# Reading a minibinder for OrgA, one substitution at a time

The target was the oxygen-regulated invasion protein OrgA from Pseudomonas.

Target sequence (possibly one domain of the protein): MSHAECLRRILVEPLFYLHPQRLTLPAGFDGPEARDLLNGVLLEGLETGAPPATPLTAVAKQWVLHWRHLPYIARLMGAYRLMPDLAQGAALLRLPLSLRQFAGYRLGARSGPPMECLPVSVEQVEAAGLNALWSWCAQVPPLLLERLILQFSEPVVRLHRQWPITEPDPALFFLAVQHARRYPNPD

Starting minibinder: MRRRFRLSKSDIRLLKEFVKVLKERFGDNEDADKAEELFKKVKNASDEEVERGLRYLRKVLIKILR

Folding the sequences together gives this model.
């Protein structure tokens, strides 16, 4: 799929990536006319509808290219960030192998949010990753930020919003993208 | 959606079914009730009445989009 087609679908087809927790449609809505209508209706609830006027940054291009993999990329980044807490609660052993491998990388400091309670939940792992994706907010168009959260459940987004945003970590993000390309989402 | 001014009868039927999905998801919701009421009148509805229904529906959609 071309870069332009990827961006078009992100902008105008939220049903392509909307998290099931937010909305699950019965089978009567599978047809293209029904989906076109509902995508148009959902767009009425989004604030940013126009494509960006300026060229995308390198990070924004990776978001567009790997749009539907961003929840998995978030889980990788979250597992890395929270590895010390995951190890303490034995939760690390319950993660899929791909996430355990990525969490074990040595990329430098781990800037995870403080975990008050153990064991670390799968929602907290994903939220820590979403929080890391959000650290790029100054470098991605607002229309992508607005749509990014639609790929995550409400509880995950709520957790992410409770935590401070750290500085963006290019090594973490780009390595997570490369890892996701090599080791497909176990789910 | 601004450029899609005329909804077909099948479009309105789909919107009514969609409101039912939203009501099952969120329970009692005044905006969903208002949207459903307006869409039920659609056989003779003006474009203005349809637009009002869509505005109420938009208020419910914020719950999905946040």
């Amino acid at each position: 799929m071309s870069h332009a087609e990827c961006l078009r679908r992100i902008l105008v087809e939220p049903l392509f990536y909307l998290h099931p927790q937010r909305l699950t449609l019965p089978a009567g809505f599978d047809g293209p006319e029904a989906r076109d209508l509902l995508n148009g209706v959902l767009l009425e609830g989004l604030e940013t509808g126009a494509p960006p006027a300026t060229p995308l940054t390198a990070v924004a291009k990776q978001w567009v290219l790997h749009w539907r993999h961003l929840p998995y990329i978030a889980r990788l980044m979250g597992a890395y960030r929270l590895m010390p807490d995951l190890a303490q609660g034995a939760a690390l052993l319950r993660l899929p192998l791909s996430l355990r491998q990525f969490a074990g990388y040595r990329l430098g400091a781990r800037s995870g949010p403080p975990m008050e309670c153990l064991p670390v939940s799968v929602e907290q792992v994903e939220a820590a990753g979403l929080n890391a994706l959000w650290s790029w907010c100054a470098q991605v168009p607002p229309l992508l930020l607005e749509r990014l959260i639609l790929q995550f459940s409400e509880p995950v987004v709520r957790l992410h919003r409770q935590w401070p945003i750290t500085e963006p970590d290019p090594a973490l993000f780009f390595l997570a993208v490369q890892h996701a390309r090599r080791y497909p989402n176990p789910d | 959606m601004r450029r899609r001014f005329r909804l077909s009868k099948s479009d309105i039927r789909l919107l009514k079914e969609f409101v039912k999905v939203l009501k099952e998801r969120f329970g009692d919701n005044e905006d969903a009730d208002k949207a459903e009421e307006l869409f039920k009148k659609v056989k003779n509805a003006s474009d203005e009445e349809v637009e009002r229904g869509l505005r109420y529906l938009r208020k419910v959609l914020i719950k999905i989009l946040r």

Every structure and binding effect described here was predicted by computer, and none was measured.

## R66W

Replacing the binder's C-terminal arginine with tryptophan was predicted to diminish binding. R66 had formed a salt bridge with OrgA's E47. Tryptophan gave that up, lay against G45, L46, I149 and L150, and hydrogen-bonded to the E146 backbone. Nearby, binder I64 lost its hold on target L18 and R22, while L65 took over the backbone hydrogen bond to R22. The greasy ring may have found room at its neighbors' expense. The starting design remained the parent.

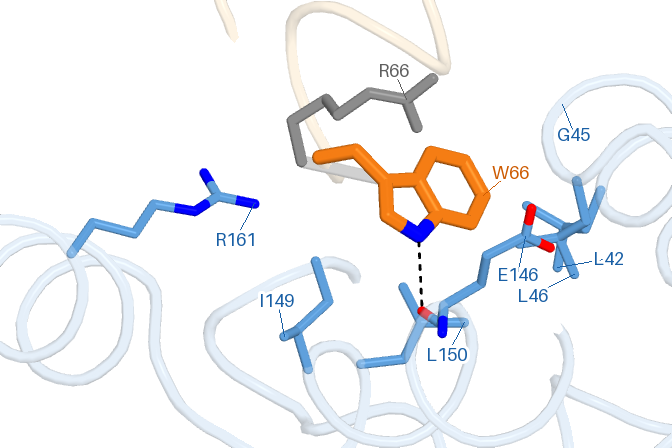
R66W near target G45, L46, E146, I149 and L150, with the old side chain in gray, the new one in orange and target residues in blue. The close-ups each come from a single predicted structure, whose polar contacts are dashed; the text goes by what most predictions agree on, which may be fewer bonds.

## L61Q

L61Q, in the binder's helix 3, brought a large predicted loss. Leucine had rested on OrgA's V41 and L42, and with glutamine the complex could not be modelled reliably. A polar amide probably suits this hydrophobic surface poorly, since it would shed water without finding good hydrogen-bond partners.

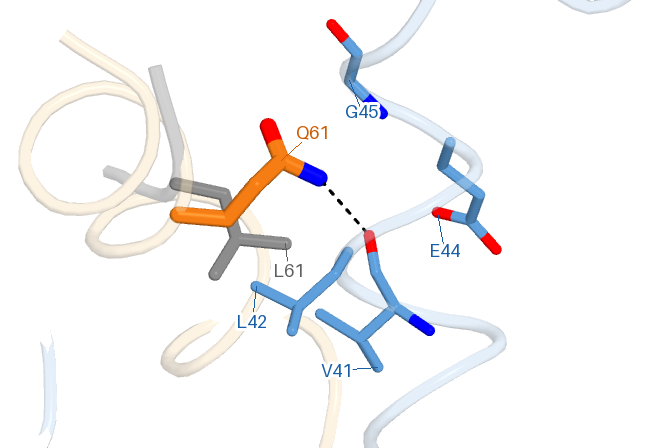
L61Q beside target V41, L42, E44 and G45.

## L22M

The helix 1 variant L22M was expected to be a much weaker binder. Both leucine and methionine only grazed target L23, so the direct contacts explain little. Farther away, binder L65 lost target L42, and R66 lost its salt bridge to E47. Position 22 may help hold the binder's helices in place.

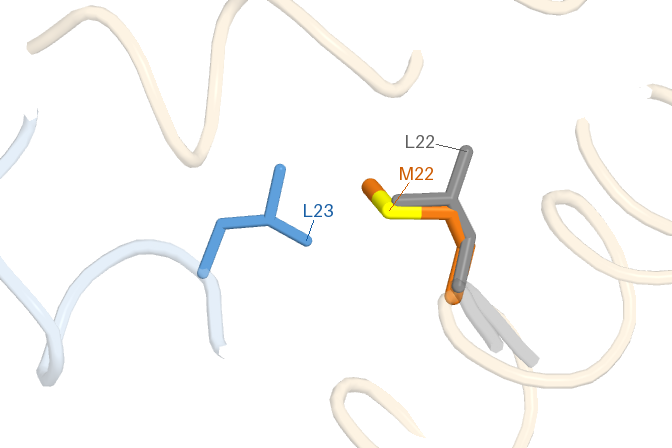
L22M next to target L23.

## L14Y

Tyrosine at position 14 of helix 1 gave a predicted gain. It touched the same OrgA residues as leucine had: F29, A34 and L37. The contacts alone therefore do not explain the improvement, although a ring with a polar tip might suit a hydrophobic patch bordered by water. L14Y was carried forward as the new parent.

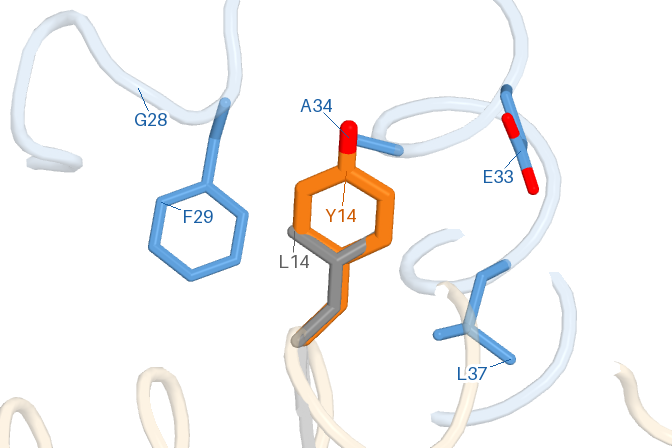
L14Y among target F29, A34 and L37.

## V21F

Farther along helix 1, V21F was predicted to be very harmful. Valine had touched only OrgA's P26, whereas phenylalanine also reached L23 and T24. Helix 3 picked up contacts too, but binder F18 lost target L25, R25 lost a salt bridge to E154, and I64 slipped off R22. The larger side chain may have pushed the binder out of its seat against this target loop.

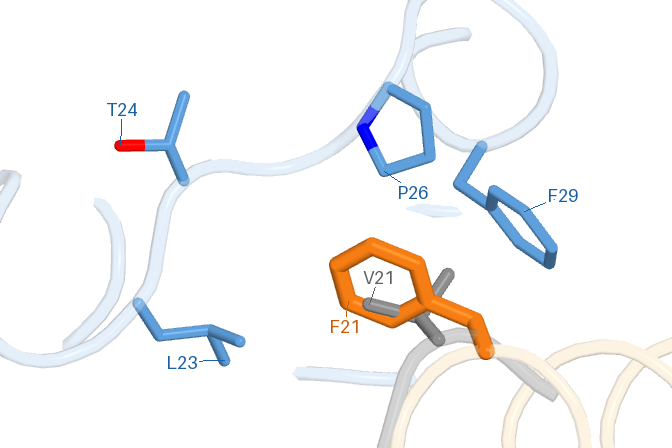
V21F alongside target L23, T24, P26 and F29.

## F5R

F5R, in the binder's N-terminal loop, was predicted to be harmless. Phenylalanine had no persistent partner on OrgA in this parent, and arginine formed a salt bridge with D36. Exposed charge pairs often add little because water competes for both partners, which could be why this one brought no advantage. The parent was unchanged.

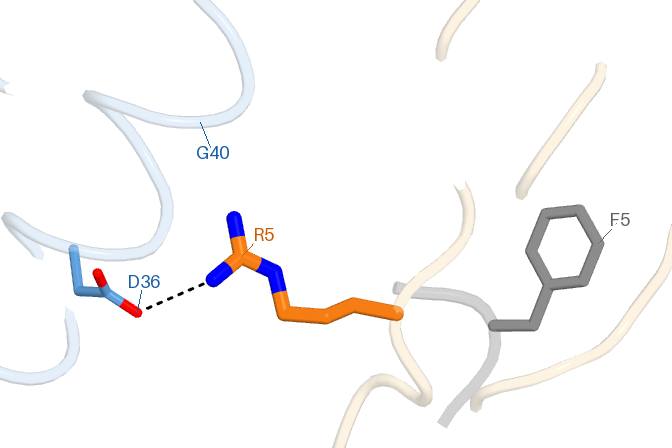
F5R near target D36 and G40, with the old binder superimposed on the new pose.

## R66I

Isoleucine at the C-terminus led to a predicted loss. The salt bridge to target E47 and the backbone hydrogen bond to R161 gave way to a backbone hydrogen bond with R22, and binder L65 lost target L42. As with tryptophan, a hydrophobic side chain seemed a poor match for a chain end surrounded by charged residues.

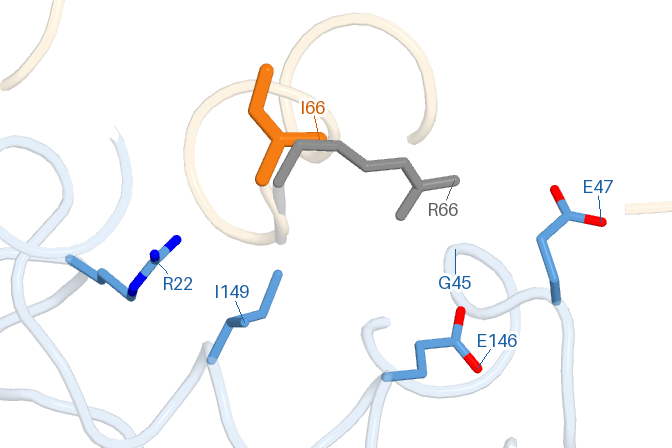
R66I with target R22, G45, E47, E146 and I149.

## F18Y

Adding a hydroxyl to F18 in helix 1 was predicted to diminish binding sharply. Phenylalanine had nestled among OrgA's L23, L25, F29, L38 and V41, and the tyrosine variant yielded no trustworthy binding arrangement. This hydrophobic pocket probably had neither room nor a hydrogen-bond partner for the extra oxygen.

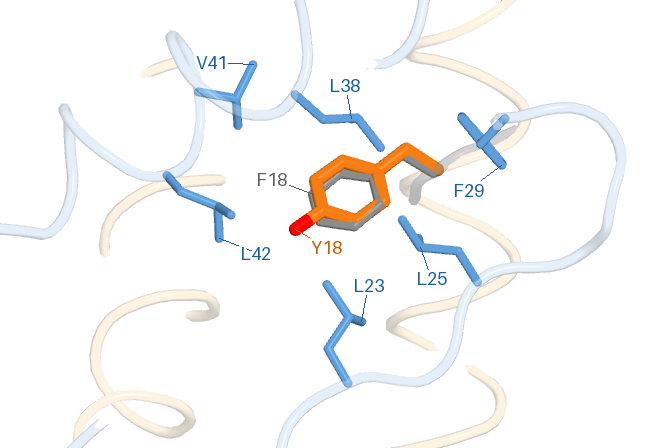
F18Y amid target L23, L25, F29, L38, V41 and L42, with the variant superimposed on the earlier design's pose.

## R66H

R66H left predicted binding essentially unchanged, and the parent was kept. Histidine merely brushed target R22, I149, V157 and R161. The E47 salt bridge disappeared, as did the contact between binder L65 and target L42. Those losses were therefore unlikely to be the whole explanation for R66I. Polarity at position 66 may matter more than any particular bond.

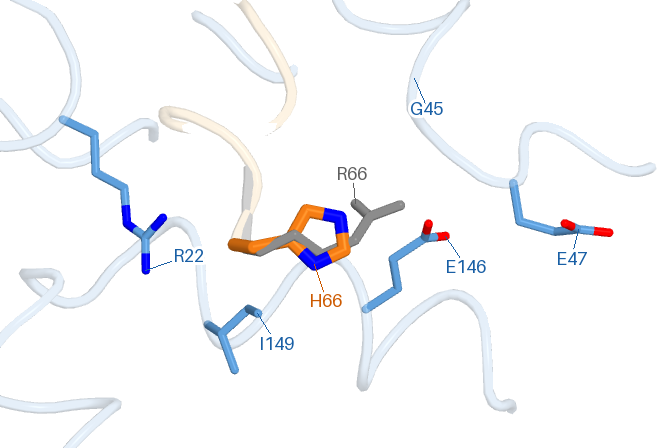
R66H with target R22, G45, E47, E146 and I149.

## L65D

L65D, at the end of helix 3, was expected to be a far weaker binder. Leucine had filled a site formed by OrgA's L42, G45, L46 and L150. With aspartate, no dependable model of the complex emerged. Burying a negative charge among leucines is costly, and that is the likely reason.

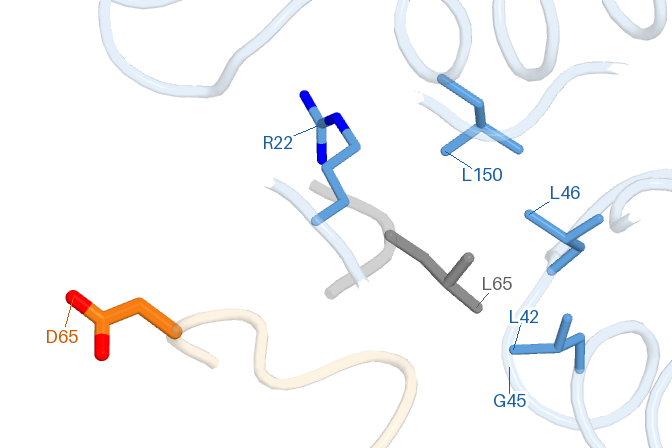
L65D facing target L42, G45, L46 and L150, with the variant overlaid on the earlier design's pose.

## L57I

Swapping leucine for isoleucine at position 57 of helix 3 was predicted to boost binding. Leucine had leaned on target V41, while isoleucine made only slight contact with it, so the interface offers no obvious explanation. The different branching might have improved the binder's internal fit. L57I joined L14Y in the new parent.

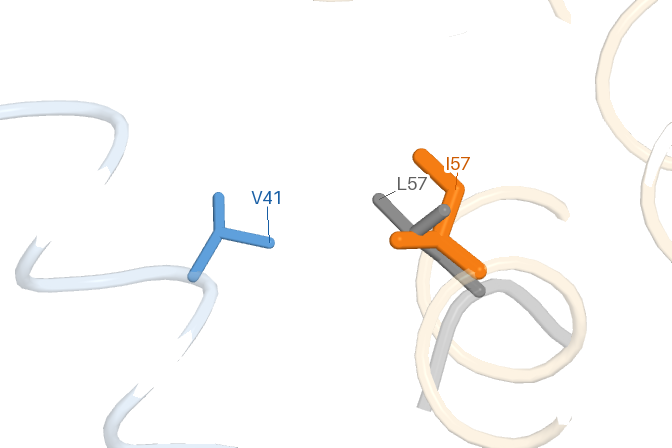
L57I close to target V41.

## V21H

Histidine in place of V21 was predicted to be harmful. It kept the contact with OrgA's P26, added one with T24 and hydrogen-bonded to the T24 backbone. However, binder F18 again lost target L25, and F5, which touched G40 and V41 in this parent, came away from both. Both rings tried at position 21 disturbed F18, suggesting that a compact side chain helps it settle into its pocket.

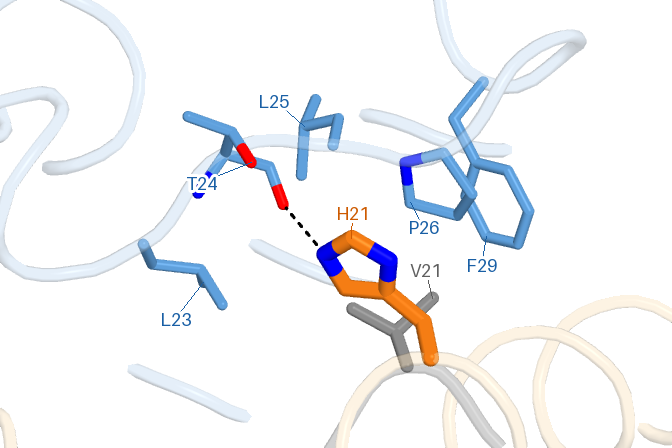
V21H alongside target L23, T24, L25 and P26.

## Y14F

Removing the hydroxyl from Y14 produced a large predicted loss. Phenylalanine retained target F29, A34 and L37 and also reached L38, but binder F18 lost F29 and R58 lost G45. An aromatic ring alone evidently did not account for the benefit of L14Y. No hydrogen bond from the tyrosine to OrgA was seen, so perhaps its hydroxyl favored an outward orientation that left room for F18.

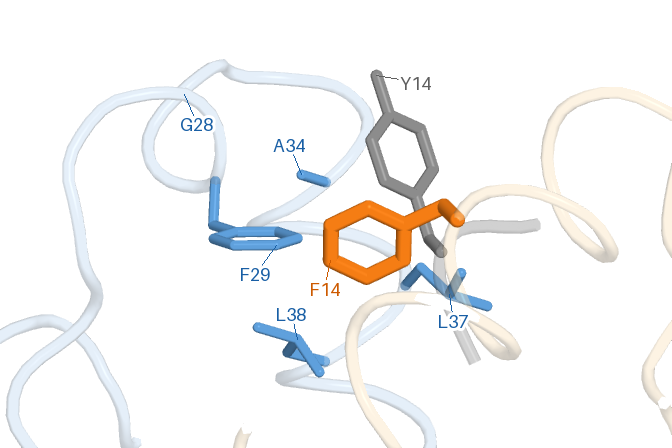
Y14F among target F29, A34, L37 and L38.

## R58F

In helix 3, R58F was predicted to diminish binding severely. Arginine had lain across OrgA's E44 and G45, and the phenylalanine variant could not be placed on the target with any certainty. A flexible, positively charged side chain probably complements this acidic spot better than a rigid, nonpolar ring. R58 had formed a salt bridge with E44 in the starting design, though not in this parent.

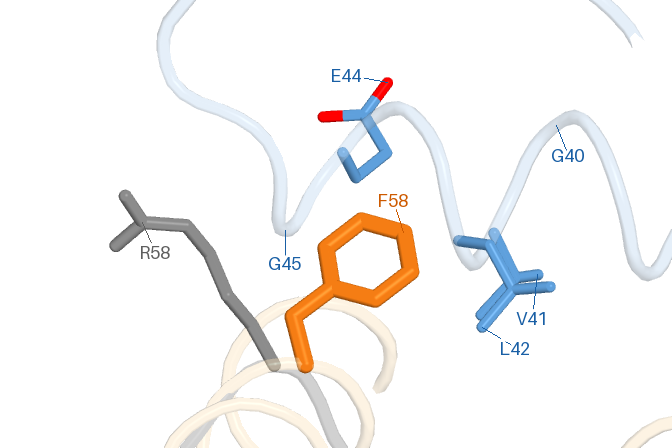
R58F near target V41, E44 and G45, with the variant overlaid on the earlier design's pose.

## I64V

Shortening I64 to valine, late in helix 3, made no appreciable difference to predicted binding. Valine preserved the contacts with target L18, R22 and L23, along with the backbone hydrogen bond to R22. Binder F5 lost G40 and V41, and R25 lost its salt bridge to E154, which suggests those interactions were dispensable. The parent kept isoleucine.

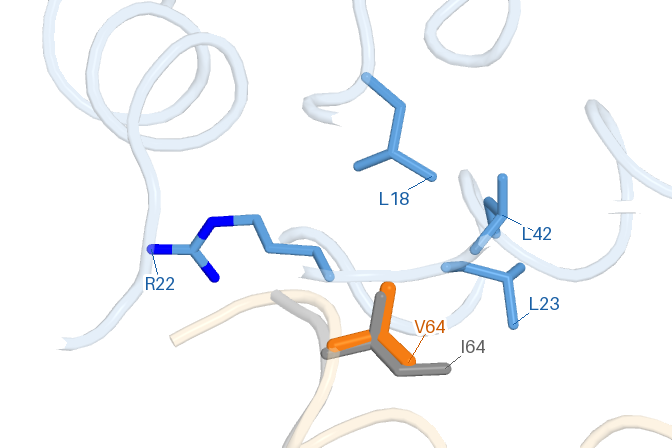
I64V against target L18, R22, L23 and L42.

## L61G

With glycine at position 61, the design was expected to be a weaker binder. Leucine's contacts with OrgA's V41 and L42 vanished, although binder I64 reached L42 instead. The F5 contacts and the R25 salt bridge also went. Glycine probably left a gap and loosened the helix. Together with L61Q, this pointed to a need for hydrophobic bulk here.

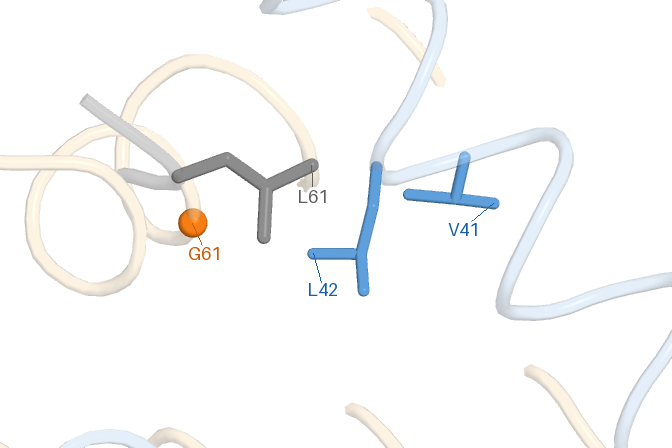
L61G opposite target V41 and L42.

## R3K

The N-terminal loop substitution R3K was predicted to be neutral and was not carried forward. Arginine had only skimmed target E44, and lysine made no lasting contact. Exchanging one positive side chain for another at the edge of the interface probably disturbed very little.

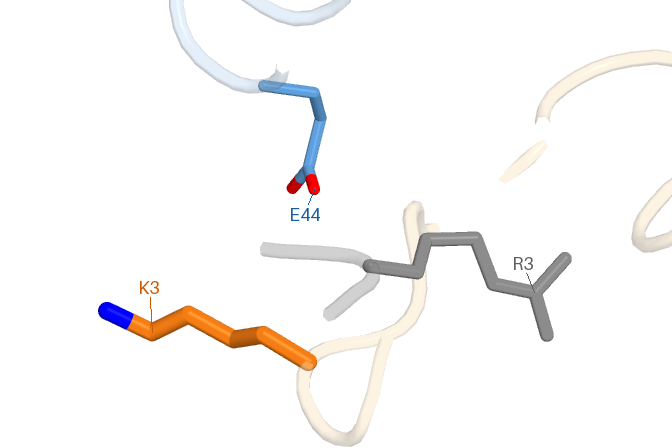
R3K near target E44.

## I64L

I64L came out about level with the parent in predicted binding. Leucine touched OrgA's L18, R22 and L23 and maintained the backbone hydrogen bond to R22, just as isoleucine and valine had. Binder R25 gained a hydrogen bond to the R22 backbone, while R58 lost G45. This site seemed to accept several aliphatic shapes, and isoleucine stayed.

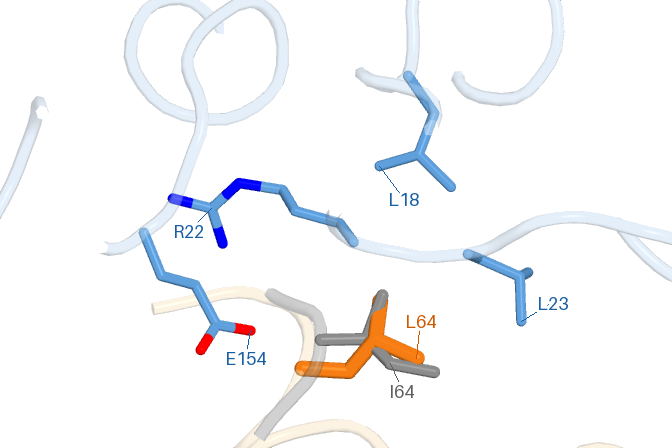
I64L against target L18, R22 and L23.

## The final design

The best design overall was L14Y/L57I. It was expected to be a much stronger binder than the starting design, and its interface was modelled with confidence.

Final sequence: MRRRFRLSKSDIRYLKEFVKVLKERFGDNEDADKAEELFKKVKNASDEEVERGLRYIRKVLIKILR

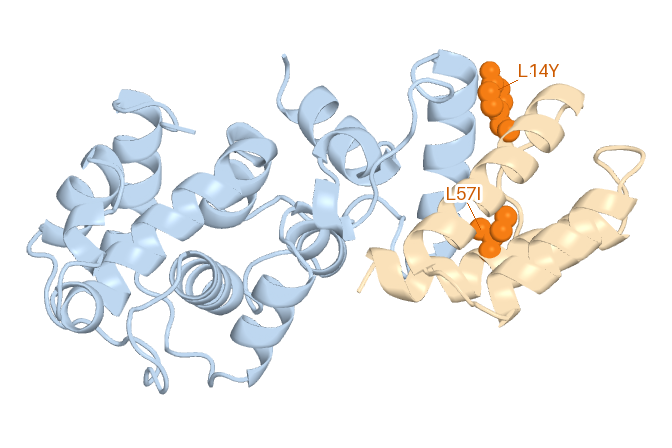
The final complex, with OrgA in pale blue, the binder in pale orange and the side chains of L14Y/L57I as orange spheres.

## What OrgA wants from a binder

The predictions favored a hydrophobic interface carried by helices 1 and 3. On helix 1, that meant phenylalanine at position 18, enclosed by target L23, L25, F29 and L38, and tyrosine at 14, over F29, A34 and L37. Position 21 did best with compact valine against P26. Leucine was preferred to methionine at 22, despite its minimal contact with the target.

On helix 3, the predictions favored leucine at 61 for target V41 and L42, and at 65 for G45, L46 and L150. Position 64 accepted isoleucine, valine or leucine, each keeping the backbone hydrogen bond to R22. Isoleucine was preferred at 57 for reasons the contacts did not reveal. At the polar rim, arginine suited position 58 beside E44, and either arginine or histidine suited 66. Positions 3 and 5 tolerated the substitutions tried.

The changes to avoid, by these predictions, were polar groups at 18, 61 and 65, glycine at 61, rings at 21, removal of the hydroxyl at 14, and hydrophobic replacements at 58 and 66. Extra contacts at a substituted position were a poor guide to predicted binding, especially when neighboring residues lost their own.